A site built from helices beside the face of a β-sheet poses a mixed chemical problem: a binder must cover nonpolar side chains while accommodating the charges and backbone groups among them. Here the site belonged to ATP synthase subunit delta from Bacteroidales, and the binder was a helical miniprotein of 63 residues. All structures and rankings were computed predictions of binding, not measurements.

Target sequence: MDIGVISIRYARALLKSSIQNGCDKNVYNDMAALTKSFVDVPKLRHTINNPTLNKETKKQLLITACGVDINPLTRNFVELVIKEGREMVMMFIASSYITLYRKQKNIIHGKLITATTVSPATEQRMRQIVQDKTNGTVEFLTEVNPEIIGGFILEYDTYRMDASVQSKLRDILKTLK

Starting binder: GIRELWIRFASPNITLDEQLETLFEMFERYDEPAIFRMYNELRGADSAEDARALLDQFAAENQ

This is the structural model for those sequences.
Amino acid sequence: MDIGVISIRYARALLKSSIQNGCDKNVYNDMAALTKSFVDVPKLRHTINNPTLNKETKKQLLITACGVDINPLTRNFVELVIKEGREMVMMFIASSYITLYRKQKNIIHGKLITATTVSPATEQRMRQIVQDKTNGTVEFLTEVNPEIIGGFILEYDTYRMDASVQSKLRDILKTLK
Amino acid sequence: GIRELWIRFASPNITLDEQLETLFEMFERYDEPAIFRMYNELRGADSAEDARALLDQFAAENQ
């Protein structure tokens, strides 16, 4: 069975159970924290995939990766995944749950990365404009990354604008005046 | 119009907040996916003539 099919099947089951138990948002937060942990700690995936590591240790690592307030349903789900020997696809399961949850709730994901701090008023106006133009909920994150040269990078749904290097654009548009 | 907004967006001394507010004005007047597409096409343009053609096409498509 394909890894993608397995991951979606587990994620659908988790979403259905979490909705029935009224904790689908809490489980969403747990899955978001888990995927962030996999990205932020590259050794985590290697460690979870190690066949010599015992299942109890893998369970505790994944539970810890979900953060300090893991939902009981998420904890039970992690135990099930490890019991069934599917821990190697846990990141894909988490990603699938997040996608299915967002689709069900019509949540639009956005991210603004800037070289320097944006004023709170500017940030709030961005959130309001995007919210007013969608018929769903907007989940928007901001991040300051001094390593970009200047300007910003904006990700919105499936779209991306990299305005951190724009000297060519300035030159071209200057002649249109 | 959209041409003036992109020129302001690319101004050499524009602050980050001013640049984002110019983008927000574009979002208020136009479709966000179209603005993202337009930026990426303009960024890839090889000349002012190509950029002008792109801006004219965009204006015709997004009344």

Each candidate was made from the running best, initially the starting binder. Residues numbered above 100 belong to the target, and the rest to the binder.

## Candidate 1

Leu16 to Tyr ranked worse. In the binder's second helix, leucine had nestled against target Thr114, Val118, Gly151 and Phe152. A phenol ring may have fitted poorly there, but no reliable pose emerged to show how.

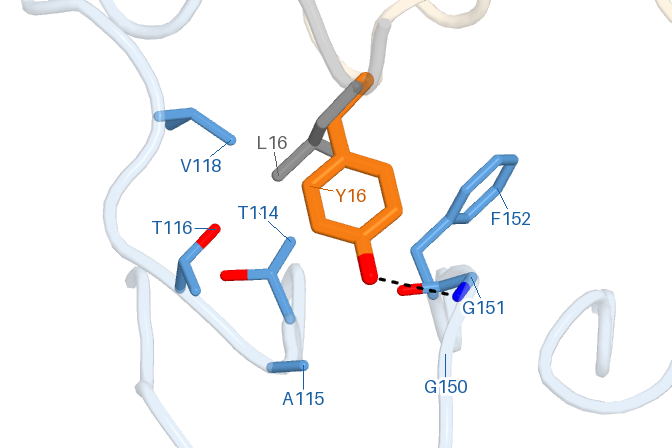
Leu16 to Tyr, with the old side chain gray, the new one orange, and target residues including Thr114, Val118 and Phe152 blue. Each close-up shows one of several predicted models, with close polar atoms joined by dashes; the text goes by what most predictions agree on, which may be fewer bonds.

## Candidate 2

Phe36 to Tyr also ranked worse. From the third helix, phenylalanine had covered target Leu154, Tyr156, Tyr159, Arg160 and Met161. Burying an added hydroxyl could be costly, although the mutant's placement was too uncertain to confirm this.

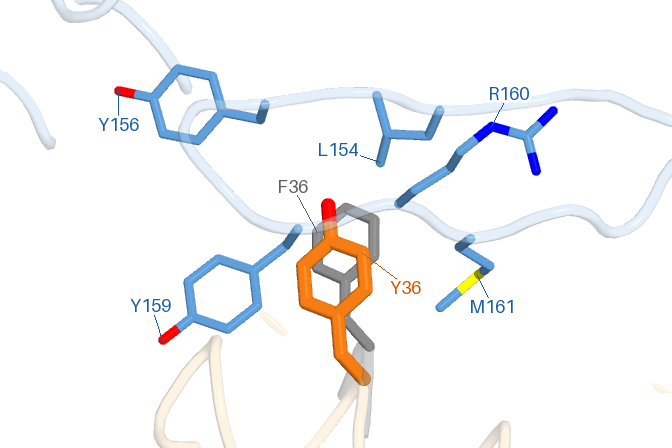
Phe36 to Tyr, with target Leu154, Tyr156, Tyr159 and Met161.

## Candidate 3

Arg43 to Asn left the ranking about the same. This third-helix arginine had hydrogen-bonded to the backbone of target Asp162, whereas asparagine only grazed Lys168 and Leu169. The bond appeared dispensable.

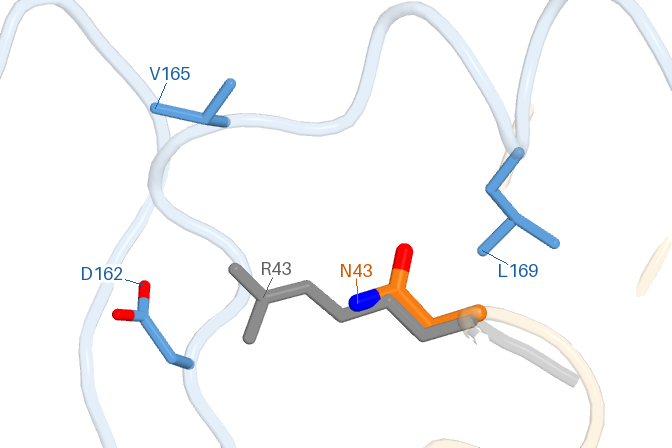
Arg43 to Asn, near target Asp162, Val165 and Leu169.

## Candidate 4

Glu32 to Lys ranked far better and became the running best. Early in the third helix, glutamate had rested against target Lys133 and Tyr156. Lysine kept Tyr156, reached Val130 and hydrogen-bonded to the backbone of Ile129 and Asp132. Backbone carbonyls and nonpolar neighbours plausibly suited a long chain ending in an amine better than a carboxylate.

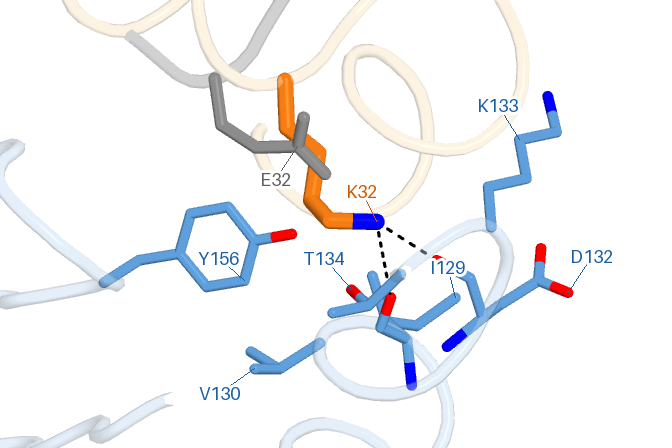
Glu32 to Lys, among target Ile129, Val130, Asp132, Lys133 and Tyr156.

## Candidate 5

With Arg43 to Met, the ranking was essentially unchanged. In the running best, arginine hydrogen-bonded to target Asp162 and Ser167 and formed a salt bridge with Asp171. Methionine instead touched Leu169 and made a backbone hydrogen bond with Lys168. New packing by binder Phe9, Ala10 and Pro12 may have helped offset the losses.

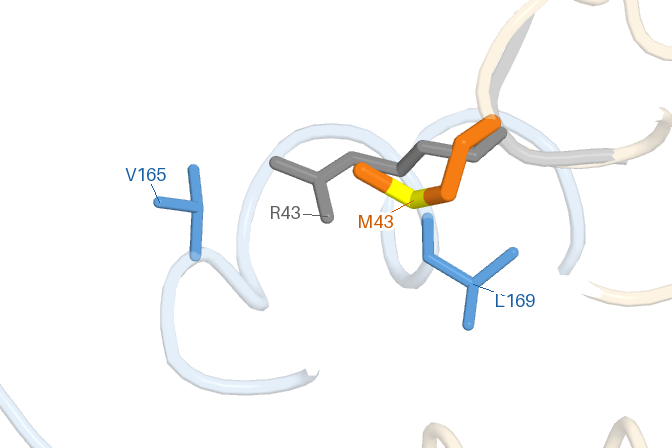
Arg43 to Met, with the old binder overlaid on the new pose, near target Val165 and Leu169.

## Candidate 6

Together, Phe9 to Val and Arg43 to Asn ranked far worse. The first-helix phenylalanine had lain against target Phe152 and Ala163, but valine merely brushed Gln166. Asparagine gave up arginine's polar bonds. Earlier tolerance at position 43 pointed to the lost ring as the likelier cause, though Val9 was never tested alone.

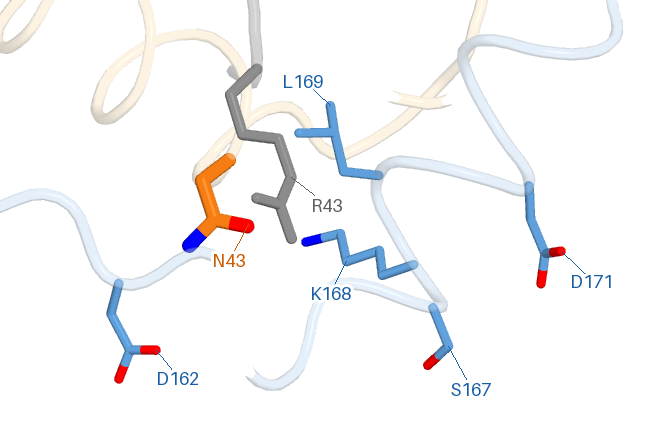
Arg43 to Asn, with target Asp162, Ser167 and Asp171.

## Candidate 7

Tyr39 to Phe ranked about level with the running best and was not kept. The third-helix ring still met target Met161, Asp162 and Ala163 and added Leu169, while the hydrogen bond to the Asp162 backbone disappeared. The ring seemed to matter more than its hydroxyl.

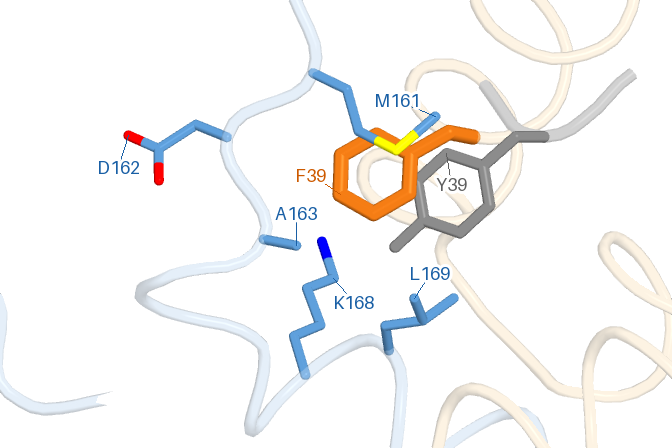
Tyr39 to Phe, beside target Met161, Asp162, Ala163 and Leu169.

## Candidate 8

Leu16 to Asn ranked worse. Of leucine's packing against target Thr114, Val118, Gly151 and Phe152, only a faint touch on Gly151 survived. Taken with the tyrosine result, this suggested a preference for a medium-sized nonpolar side chain.

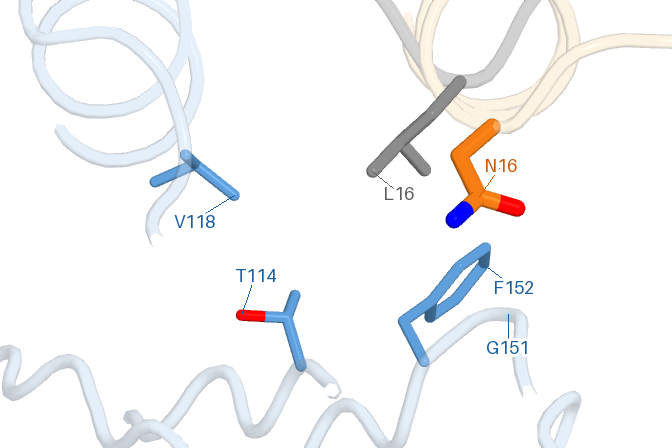
Leu16 to Asn, with target Thr114, Val118, Gly151 and Phe152.

## Candidate 9

Phe24 to Ile ranked better and was carried forward. This second-helix position retained target Arg125, Met126 and Ile129 but released Thr122. Nearby, binder Asp17 gained hydrogen bonds to Ser119, and Leu20 reached Val118. The smaller side chain may have let the helix settle more favorably.

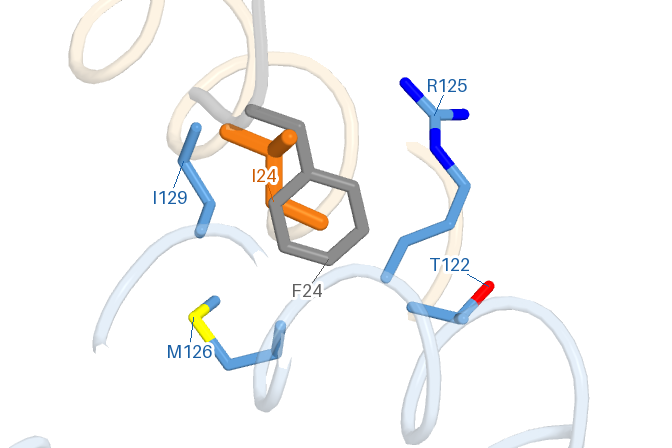
Phe24 to Ile, against target Thr122, Arg125, Met126 and Ile129.

## Candidate 10

The pairing of Ile24 to His with Arg52 to Met ranked far worse. Histidine hydrogen-bonded to target Arg125 but left Met126, and the recent gains at Ser119 and Val118 vanished. In the fourth helix, methionine failed to keep arginine's contact with Leu176. A polar ring may have suited position 24 poorly, but either mutation could have contributed.

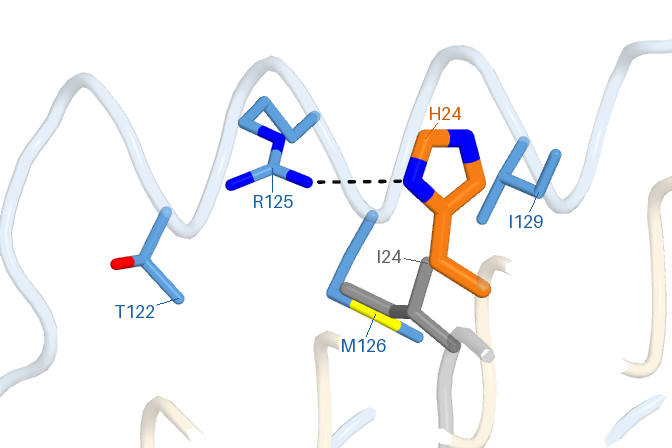
Ile24 to His, with target Arg125, Met126 and Ile129.

## Candidate 11

Pro12 to Gln made little difference to the ranking. The loop proline had scarcely reached target Arg170, while glutamine leaned on it and hydrogen-bonded to Lys174. The cost of ordering a flexible residue perhaps cancelled the gain, and proline stayed.

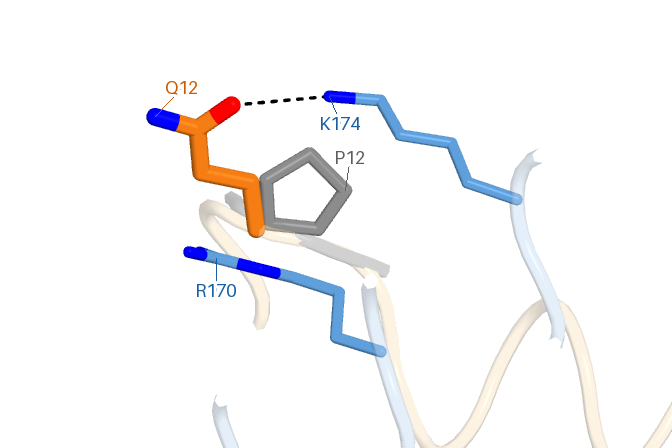
Pro12 to Gln, near target Arg170 and Lys174.

## Candidate 12

Ile24 to Trp ranked far worse. The indole touched target Arg125 and Ile129 but lost Met126. Binder Glu28 also lost its salt bridge to Arg125 and its contact with Ile129, and Glu21 parted from Thr122, suggesting that the bulk disturbed neighbouring interactions.

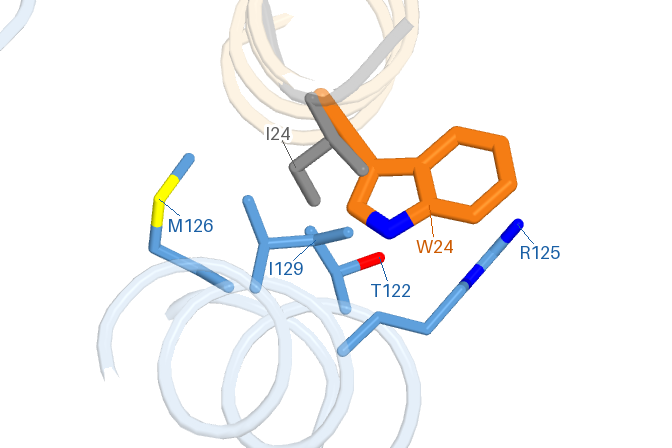
Ile24 to Trp, with target Thr122, Arg125, Met126 and Ile129.

## Candidate 13

Arg3 to Phe combined with Phe27 to Val ranked far worse. In the first helix, Phe3 traded a hydrogen bond to the backbone of target Leu176 for added packing on Leu173. In the second, Val27 kept Ile129 but no longer reached Leu154. Losing that span from target helix to strand was a plausible cause, although the mutations were not separated.

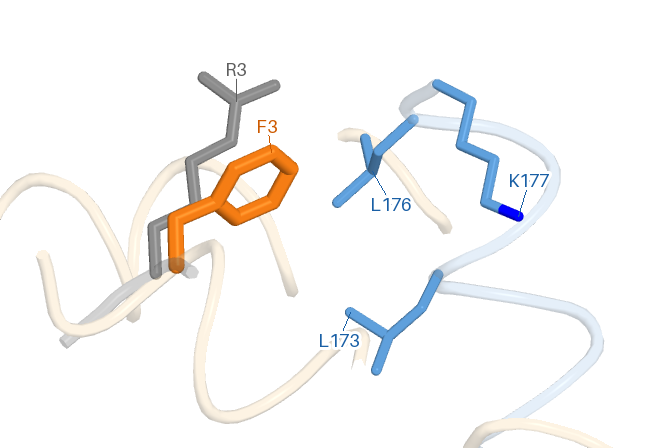
Arg3 to Phe, near target Leu173, Leu176 and Lys177.

## Candidate 14

With Leu20 to Trp, the design ranked far worse. This second-helix position kept target Leu112, Val118, Thr122, Met126 and Phe152 and added Thr114. However, binder Leu16 lost Thr114, and Asp17 lost its hydrogen bonds to Ser119. The indole probably crowded a space that leucine already filled.

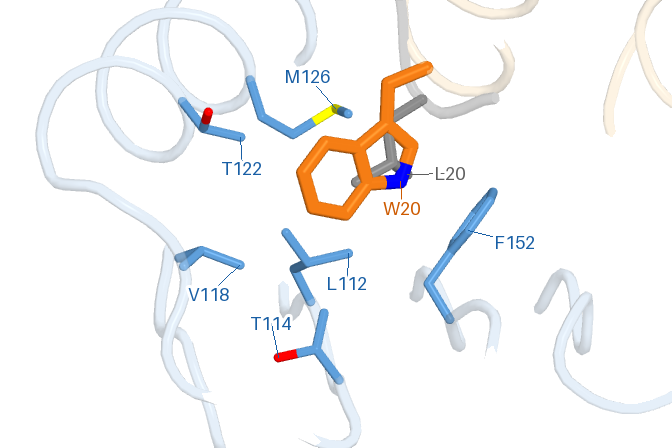
Leu20 to Trp, among target Leu112, Thr114, Val118, Met126 and Phe152.

## Candidate 15

Lys32 to Ile with Arg37 to Asp ranked better, and both entered the running best. Isoleucine gave up lysine's hydrogen bonds and packed against target Val130, Lys133 and Tyr156, while binder Leu23 and Phe27 gained Met126. Position 37, also in the third helix, only skimmed Tyr159 before and after. Nonpolar packing at position 32 offered one explanation, but the charge reversal at 37 could also have helped.

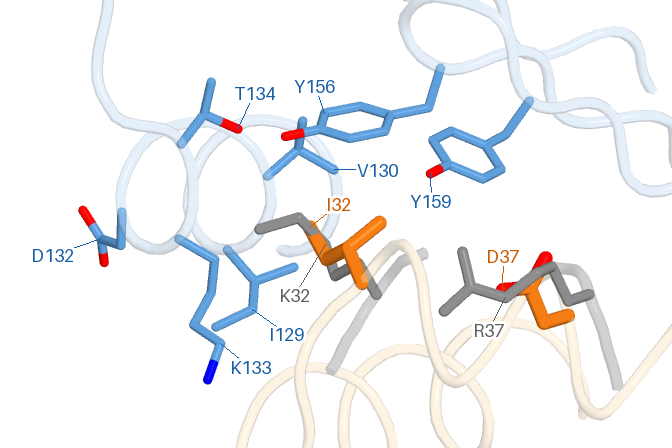
Lys32 to Ile and Arg37 to Asp, with target Val130, Lys133, Tyr156 and Tyr159.

## Candidate 16

After Asn40 to Ser, the ranking held roughly steady, and asparagine was retained. It had hydrogen-bonded from the third helix to the backbone of target Arg160, whereas serine made no lasting contact. That bond apparently added little.

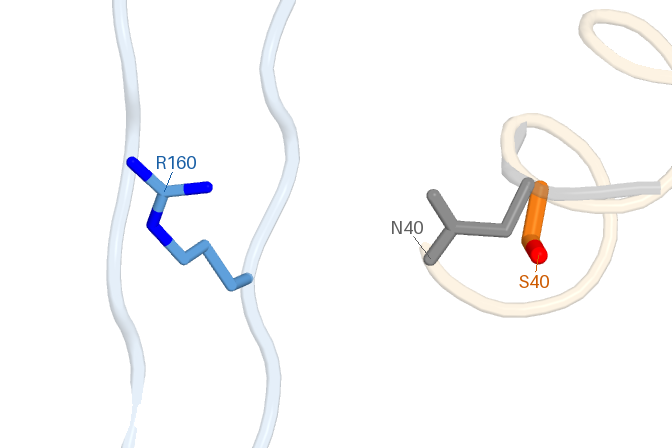
Asn40 to Ser, beside target Arg160.

## Candidate 17

Ile24 to Trp, now alongside Ile32 and Asp37, ranked worse. This time tryptophan kept target Met126 but lost Arg125 and Ile129. Binder Leu23 and Phe27 both lost Met126, and new first-helix contacts did not make up the difference. Bulk again seemed to disrupt the surrounding packing.

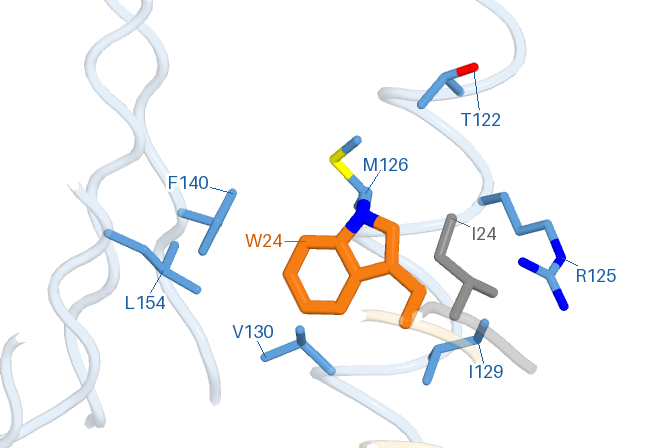
Ile24 to Trp, with target Arg125, Met126, Ile129, Phe140 and Leu154.

## The best design

Candidate 15 was the overall best and ranked far better than the start, with a confidently predicted interface. Its net mutations were Phe24 to Ile, Glu32 to Ile and Arg37 to Asp.

Final sequence: GIRELWIRFASPNITLDEQLETLIEMFERYDIPAIFDMYNELRGADSAEDARALLDQFAAENQ

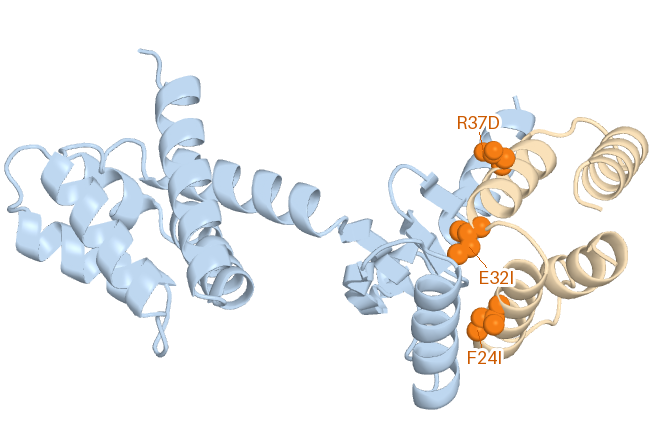
The final complex, with the target pale blue, the binder pale orange and side chains that differ from the start as orange spheres.

The predictions favored a nonpolar face on the binder's second and third helices, with side chains matched in size to the target. Medium aliphatic residues suited Leu16 and Leu20, near target Val118 and Phe152, and Ile24, against Met126 and Ile129. Phenylalanine was preferred to tyrosine at position 36, over the target's strands, while paired mutations gave weaker support for keeping Phe9 and Phe27. Position 32 fared better with a side chain that reached Val130 and carried no negative charge: lysine or, together with Asp37, isoleucine.

The predictions disfavored large rings at positions 16, 20 and 24 and added polar groups at 16 and 36. Polar contacts from binder Asp17 to target Ser119 and from Glu28 to Arg125 accompanied the highest-ranked designs, though neither binder residue was mutated. Hydrogen bonds from positions 12, 39, 40 and 43 could come or go with little effect on predicted binding.